The target was a bacterial protein containing a polymerase beta nucleotidyltransferase domain, with the sequence: MTIDPVLKNEVKKIVFKYIDPKGVKVFIFGSRASGKNRKFSDIDLGIQSQDEIPVTTKMDLEEGFDQSDIPYKVDIVDFSKVADNFRKAAMQNVIYLN

The binding site was a largely helical, acidic patch on its surface, and the starting design was a 68-residue minibinder with the sequence: SEEERERRRRKMIRRVLARIIKARYIALLKRLNELRARGENKEEQAILQAEMRFLARLFDLVAEIFSN

The predicted pose of the binder on its target:
């Protein structure tokens, strides 16, 4: 069990307020996905779509997380823009939200 | 504590700056879309796109600087 279900559900609710889940994969990666996180670690949120996510969508997400009760920083990464070696490493351990 | 006060101040500054940057970005996007719909002024379109790229990078920088 790598992430608190309540926290996972809260992240899910916020992200899909601004992102249509059709055609997009949204997932938690990094230390919280692998279970190697420290108590106060950031939440690494990956978004994979065919196209880059719109800048306004990323801005809306940042604002939404900032205004939420989530006590951790949520780092939003657009996986359409990352290097292939980063993507391969990050995708080895992910928790899908959709 | 002093650490808690600093975190609240950084969060407040981040929110204000992010809101200003977002508002400017949206205004430029609206103007760009108007020009594209009318097929007008490709020079202004290029300028708007460059400013929008700068604002997007600045938004990301603000988030980084004012994180923990």

The site comprised a helical stretch of the target bearing Val55, Thr56, Lys58, Met59, Asp60, Glu62, Glu63, Asp66 and Gln67, together with the loop residues Tyr72 and Lys73. From the binder's first helix, Arg14 and Arg15 formed salt bridges with target Asp66, Lys22 lay against Met59 while pairing with Asp60 and Glu63, and Tyr25 covered Val55, Thr56 and Met59. From its second helix, Ala56 met target Val55, Phe59 rested on Met59 and Glu62, and the binder's own Asp60 paired with target Lys58.

All structures and changes in binding described here were predicted by computation, and none was measured in the laboratory. Each mutant was made from, and compared with, the best design up to that point, termed the reference.

The first mutant carried K22N, replacing the binder lysine that lay across target Met59 and formed salt bridges with Asp60 and Glu63. It was predicted to be a far weaker binder than the reference, and it could not be placed on the target with confidence. Asparagine is short and neutral, so it probably could neither span the methionine nor compensate the acidic residues on either side.

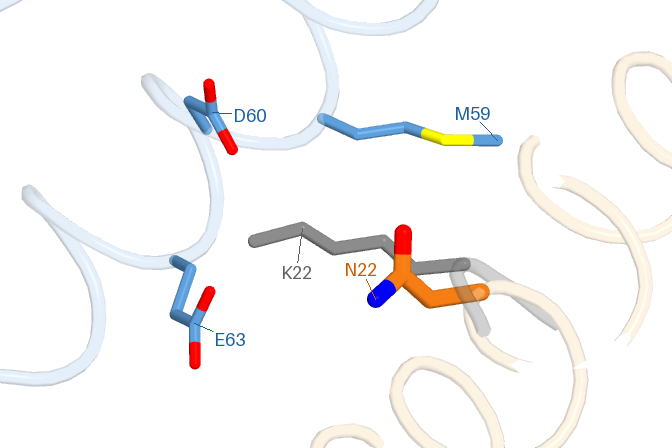
The K22N edit is laid onto the reference pose beside target Met59, Asp60 and Glu63, with the old side chain in gray, the new one in orange and target residues in blue. Each close-up shows one of several predicted models, with close polar atoms joined by dashes; the text counts only contacts that most of the models share.

In R14N+L29I+S67E, the binder residues replaced were Arg14, which paired with target Asp66, Leu29, which grazed Thr56, and Ser67, which rested against Lys73. The predicted change in binding was a large decrease, and no reliable arrangement of the complex emerged. Removing a positive charge and adding a negative one plausibly suited the acidic site poorly, although the individual edits could not be separated.

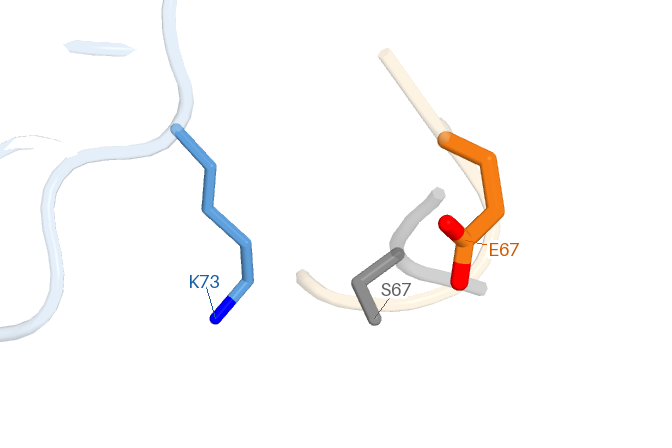
The S67E edit is shown beside target Lys73.

The edit S67A removed only the hydroxyl group from the binder's loop serine next to target Lys73. Here modelled binding held about steady, and the starting design remained the reference. Alanine leaned on Lys73 as serine had, suggesting that the hydroxyl contributed little to this contact.

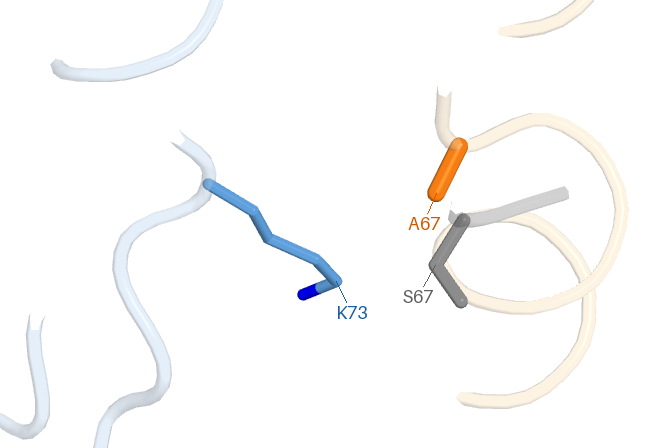
The S67A edit is shown with target Lys73.

On the second helix, F59W enlarged the aromatic binder residue that sat on target Met59 and Glu62. This mutant was expected to show stronger binding than the reference, and it became the new reference, carrying F59W forward. The tryptophan retained the earlier packing, extended it to target Glu63 and formed a hydrogen bond with Glu62. An indole offers both a broad nonpolar face and an NH donor, which probably suited a surface where a methionine lies among carboxylates.

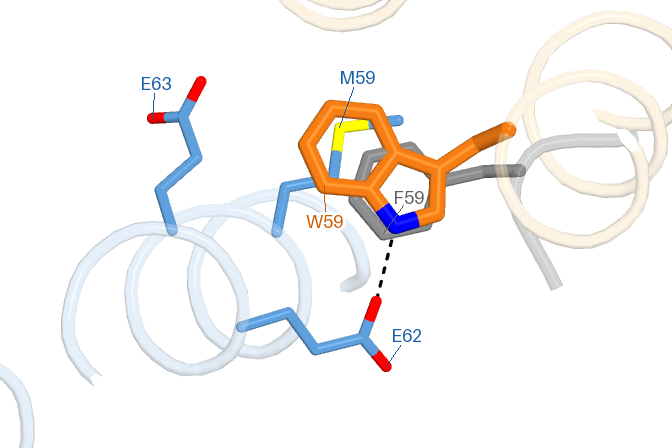
The F59W edit is shown against target Met59, Glu62 and Glu63.

The mutant K11Y+K22M+Y25R altered the binder's first helix, where Lys11 brushed target Asp66, Lys22 engaged Met59, Asp60 and Glu63, and Tyr25 covered Val55, Thr56 and Met59. With these edits applied, predicted binding was greatly reduced, and the binder's position became uncertain. Methionine preserves much of lysine's length but cannot form salt bridges, while arginine in place of tyrosine brings a charge to a mostly nonpolar patch. Either could have contributed, and an effect of K11Y was not excluded.

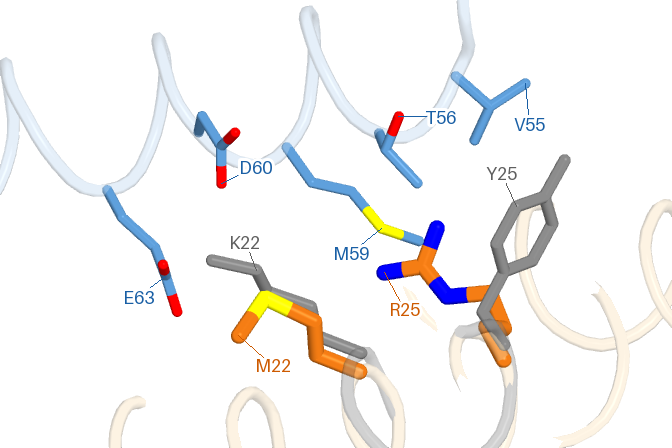
The K22M+Y25R edits are laid onto the reference pose with target Val55, Thr56, Met59, Asp60 and Glu63.

In K11R+R14K+K22R, lysine and arginine were interchanged at binder positions 11 and 14, which faced target Asp66, and at position 22, which faced Met59, Asp60 and Glu63. The result was computed to be a far weaker binder than the reference. Binder Lys14 still paired with Asp66, and Arg11 found no lasting partner. Arg22 kept Met59 and Asp60 but lost Glu63, which now paired with binder Arg19 and no longer packed against Trp59. Since net charge was unchanged, side-chain geometry appeared to matter, possibly most at position 22.

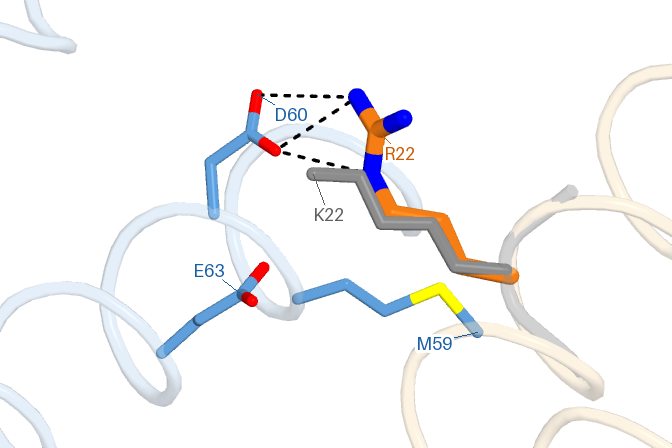
The K22R edit is shown with target Met59, Asp60 and Glu63.

The single edit R19K exchanged a binder arginine that only skimmed target Glu63. The predicted change in binding was essentially none, and the edit was not retained. The lysine made no persistent contact with the target, consistent with a peripheral role for this position in the reference.

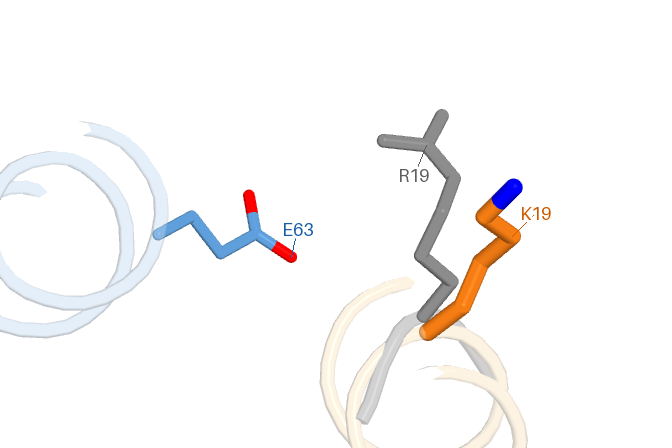
The R19K edit is shown near target Glu63.

The combination R14A+K22E+I26E replaced binder Arg14, a partner of target Asp66, Lys22, the partner of Asp60 and Glu63, and Ile26, which lightly touched Thr56. Here the edits sharply lowered modelled binding, leaving no dependable bound structure. Together they removed basic side chains and presented carboxylates to an already acidic surface, so electrostatic repulsion was a likely cause.

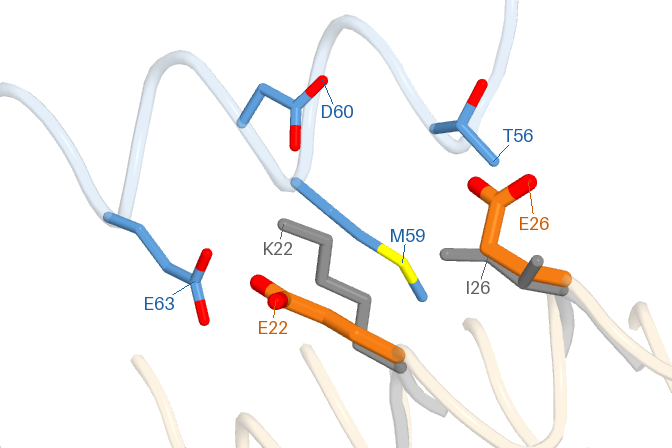
The K22E+I26E edits are laid onto the reference pose with target Thr56, Met59, Asp60 and Glu63.

The edit A27P changed an alanine in the binder's first helix that had no sustained contact with the target. This mutant was expected to show weaker binding than the reference. The proline made no such contact either, but the binder shifted: Lys22 lost its salt bridge to target Glu63, Tyr25 left Met59, and Arg15 lost its hydrogen bond to the Asp66 backbone. New contacts from binder Lys11 to Asp66, Arg15 to Glu63 and Ile21 to Met59 evidently did not compensate. Proline lacks the amide hydrogen needed within a helix and may have distorted the segment carrying much of the interface.

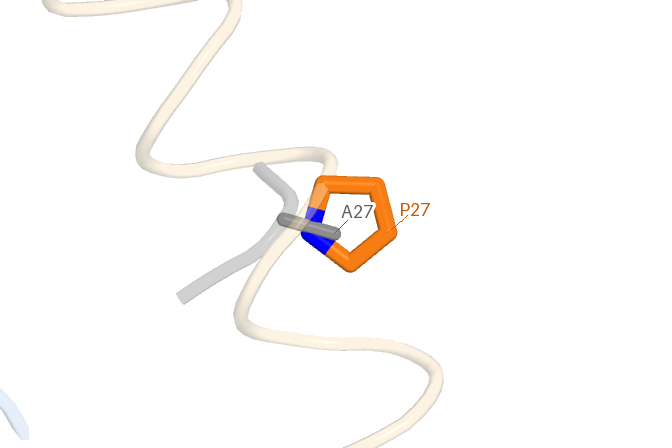
The A27P edit is shown with the earlier binder laid onto the new pose and no target residue close enough to draw.

The mutant K30E+E51Q+F66Y changed residues in the binder's first helix, second helix and terminal loop, none of which engaged the target. With these edits applied, predicted binding was roughly maintained, and the reference stood. The new side chains also stayed clear of the interface, which probably explained why even a charge reversal was tolerated.

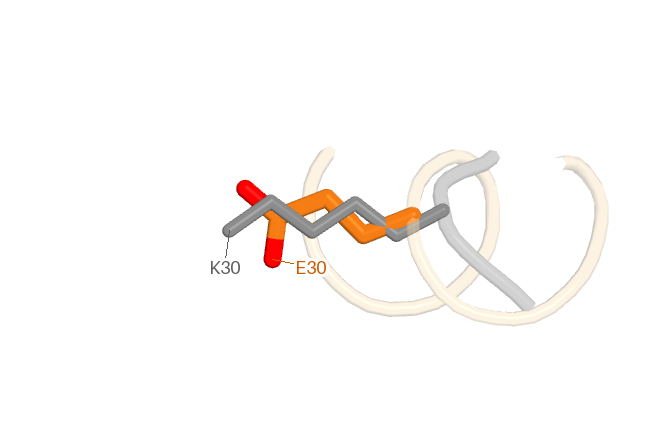
The K30E edit is shown, with no target residue near enough to include.

In W59I, a branched aliphatic residue replaced the binder tryptophan that covered target Met59, Glu62 and Glu63 and hydrogen bonded to Glu62. This mutant was predicted to be a far weaker binder than the reference, and its placement could not be resolved. Isoleucine has neither the flat face shared by phenylalanine and tryptophan nor the latter's donor group, so hydrophobicity alone seemed insufficient here.

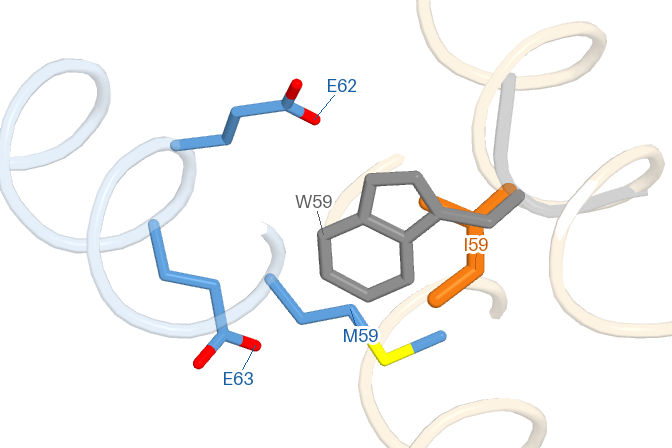
The W59I edit is laid onto the reference pose with target Met59, Glu62 and Glu63.

The edits R14E+R19K+K22R affected binder Arg14, paired with target Asp66, Arg19, at the fringe of Glu63, and Lys22, set against Met59, Asp60 and Glu63. The computed change in binding was a large decrease, with no trustworthy model of the complex. Because R19K alone had been neutral, the likelier causes were repulsion between binder Glu14 and target Asp66, a poorer fit of arginine at position 22, or both.

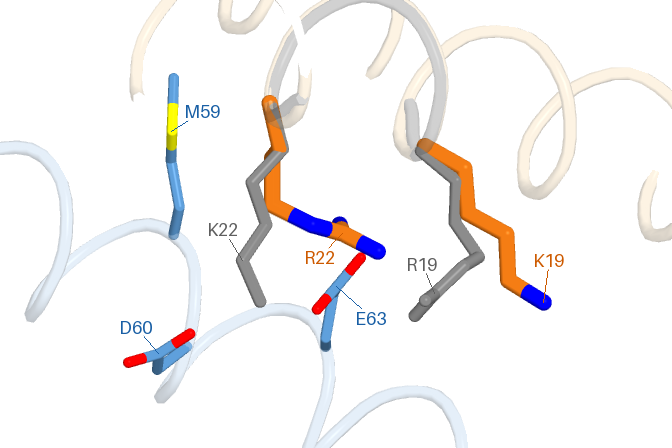
The R19K+K22R edits are laid onto the reference pose with target Met59, Asp60 and Glu63.

In K30R+K42P+F66Y, all the binder residues replaced lacked stable contacts with the target. Here predicted binding stayed about level, and the edits were not carried forward. None of the new residues engaged the target. The tolerance of proline at position 42, unlike position 27, suggested that its cost depended on where in the binder it fell.

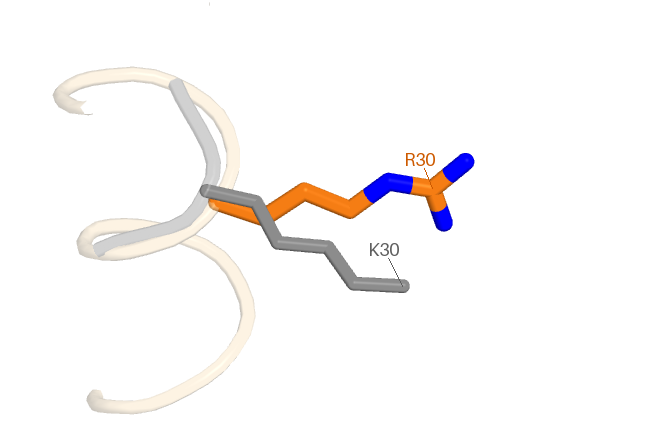
The K30R edit is shown without target residues, none being close by.

The mutant R15S+R19N+D60H replaced binder Arg15, which held both the side chain and backbone of target Asp66, and Arg19, which grazed Glu63. It also replaced binder Asp60, which paired with target Lys58 but lay near the like charge of Glu62. It was expected to show much weaker binding than the reference. In a shifted complex, Ser15 hydrogen bonded to Glu63, Asn19 had no steady partner, His60 scarcely reached Glu62, and Lys22 lost its salt bridge to Glu63. Binder Lys11 gained hydrogen bonds to target Gln67 and Ser68, and Arg14 packed against Asp66, but these additions apparently could not replace the lost ion pairs.

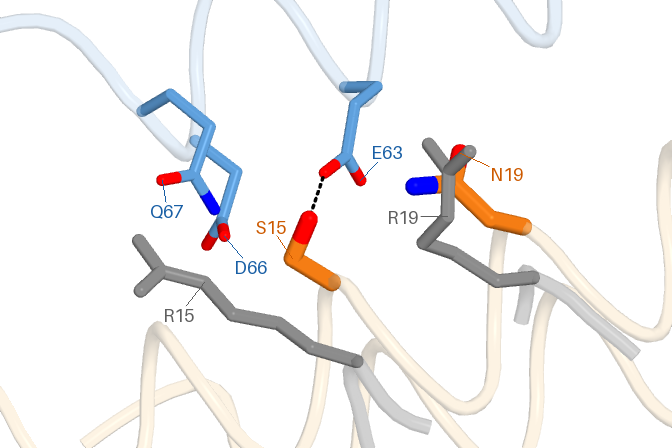
The R15S+R19N edits are shown with target Glu63, Asp66 and Gln67.

The edit K22Y put an aromatic ring in place of the binder lysine contacting target Met59, Asp60 and Glu63. With it applied, modelled binding was greatly reduced, and no well-defined binding mode remained. Tyrosine could in principle pack on methionine, but it is bulky and uncharged. Together with K22N, this pointed to a need for a slender, positively charged side chain.

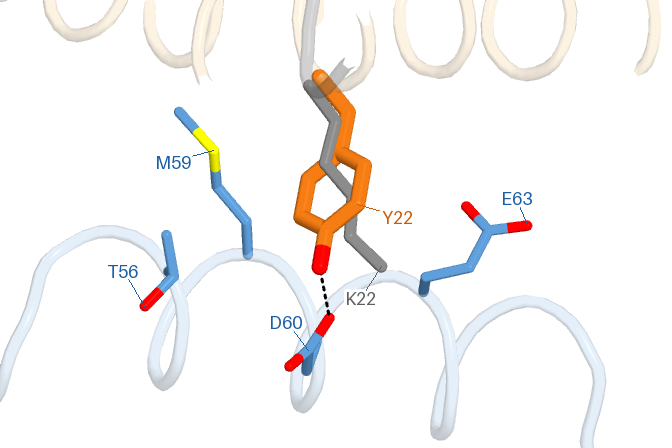
The K22Y edit is laid onto the reference pose with target Thr56, Met59, Asp60 and Glu63.

In R19N+K22R+I26T, the same lysine was replaced along with binder Arg19 and Ile26, which made only glancing contact with target Glu63 and Thr56, respectively. The mutant was computed to be a far weaker binder than the reference. Arg22 again kept Met59 and Asp60 without Glu63, Asn19 had no lasting contact, and Thr26 still skimmed Thr56. The binder moved, so that Arg14 and Arg15 released target Asp66, Arg14 paired with Glu62, Ile21 met Met59 and Tyr25 reached Pro54. Every mutant containing K22R had fared poorly, which cast suspicion on that edit, although it was never tested alone.

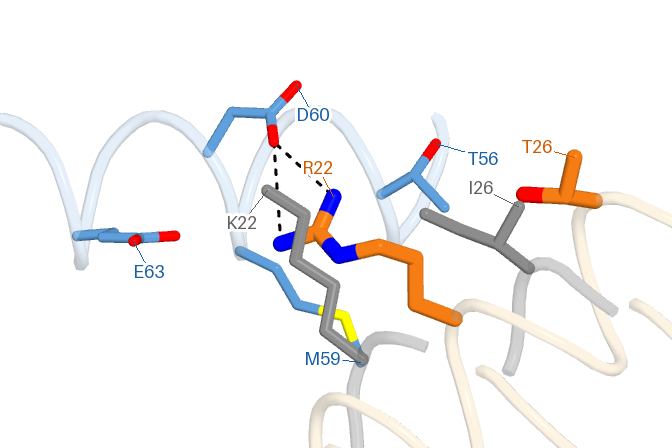
The K22R+I26T edits are shown with target Thr56, Met59, Asp60 and Glu63.

The mutant A18R+S67P+N68Q altered Ala18 in the binder's first helix and Ser67 and Asn68 in its terminal loop, none of which held a steady target contact in the reference. The predicted change in binding was an increase, and this mutant became the reference. Arg18 formed a salt bridge with target Glu62, while Gln68 packed against Lys73 and hydrogen bonded to its backbone. Pro67 had no stable contact but may have stiffened the loop. The gain plausibly came from this wider interface, though it could not be assigned to any one edit.

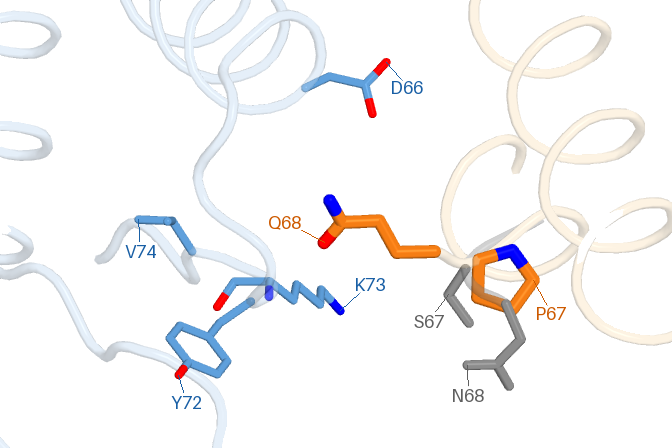
The S67P+N68Q edits are shown with target Asp66, Tyr72, Lys73 and Val74, with the earlier binder laid onto the new pose.

The best design overall therefore carried A18R+F59W+S67P+N68Q. It had a confidently modelled interface and was predicted to bind far better than the starting design. Its sequence was: SEEERERRRRKMIRRVLRRIIKARYIALLKRLNELRARGENKEEQAILQAEMRFLARLWDLVAEIFPQ

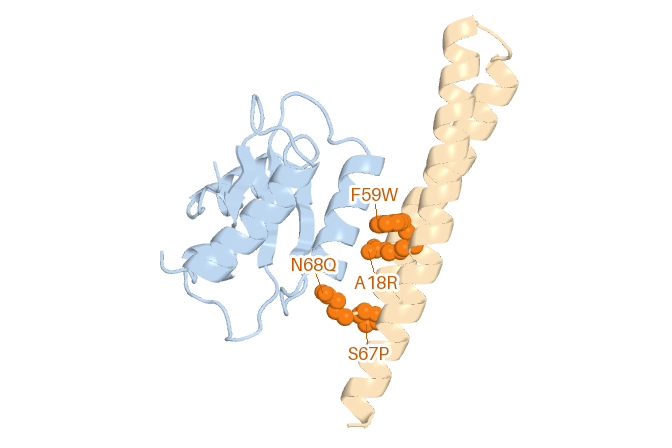
The whole final complex is shown with the target in pale blue, the binder in pale orange and the side chains that differ from the start as orange spheres.

Taken together, the predictions favored a binder that covered target Met59 with aromatic side chains and met the surrounding carboxylates with basic ones. At binder position 22 they favored lysine, which lay across the methionine and reached both Asp60 and Glu63. At position 59 they preferred tryptophan, with its broad ring and hydrogen bond to Glu62, over phenylalanine and especially isoleucine. Combined edits gave less direct support for binder Tyr25 over target Val55, Thr56 and Met59, Arg14 and Arg15 at Asp66, Arg18 at Glu62, Asp60 at Lys58 and Gln68 at Lys73. Binder positions 30, 42, 51 and 66 tolerated the substitutions tried. The predictions argued against adding acidic residues opposite the target's carboxylates, placing proline within the contact-bearing stretch of the first helix, and assuming that lysine and arginine were interchangeable at the centre of the interface.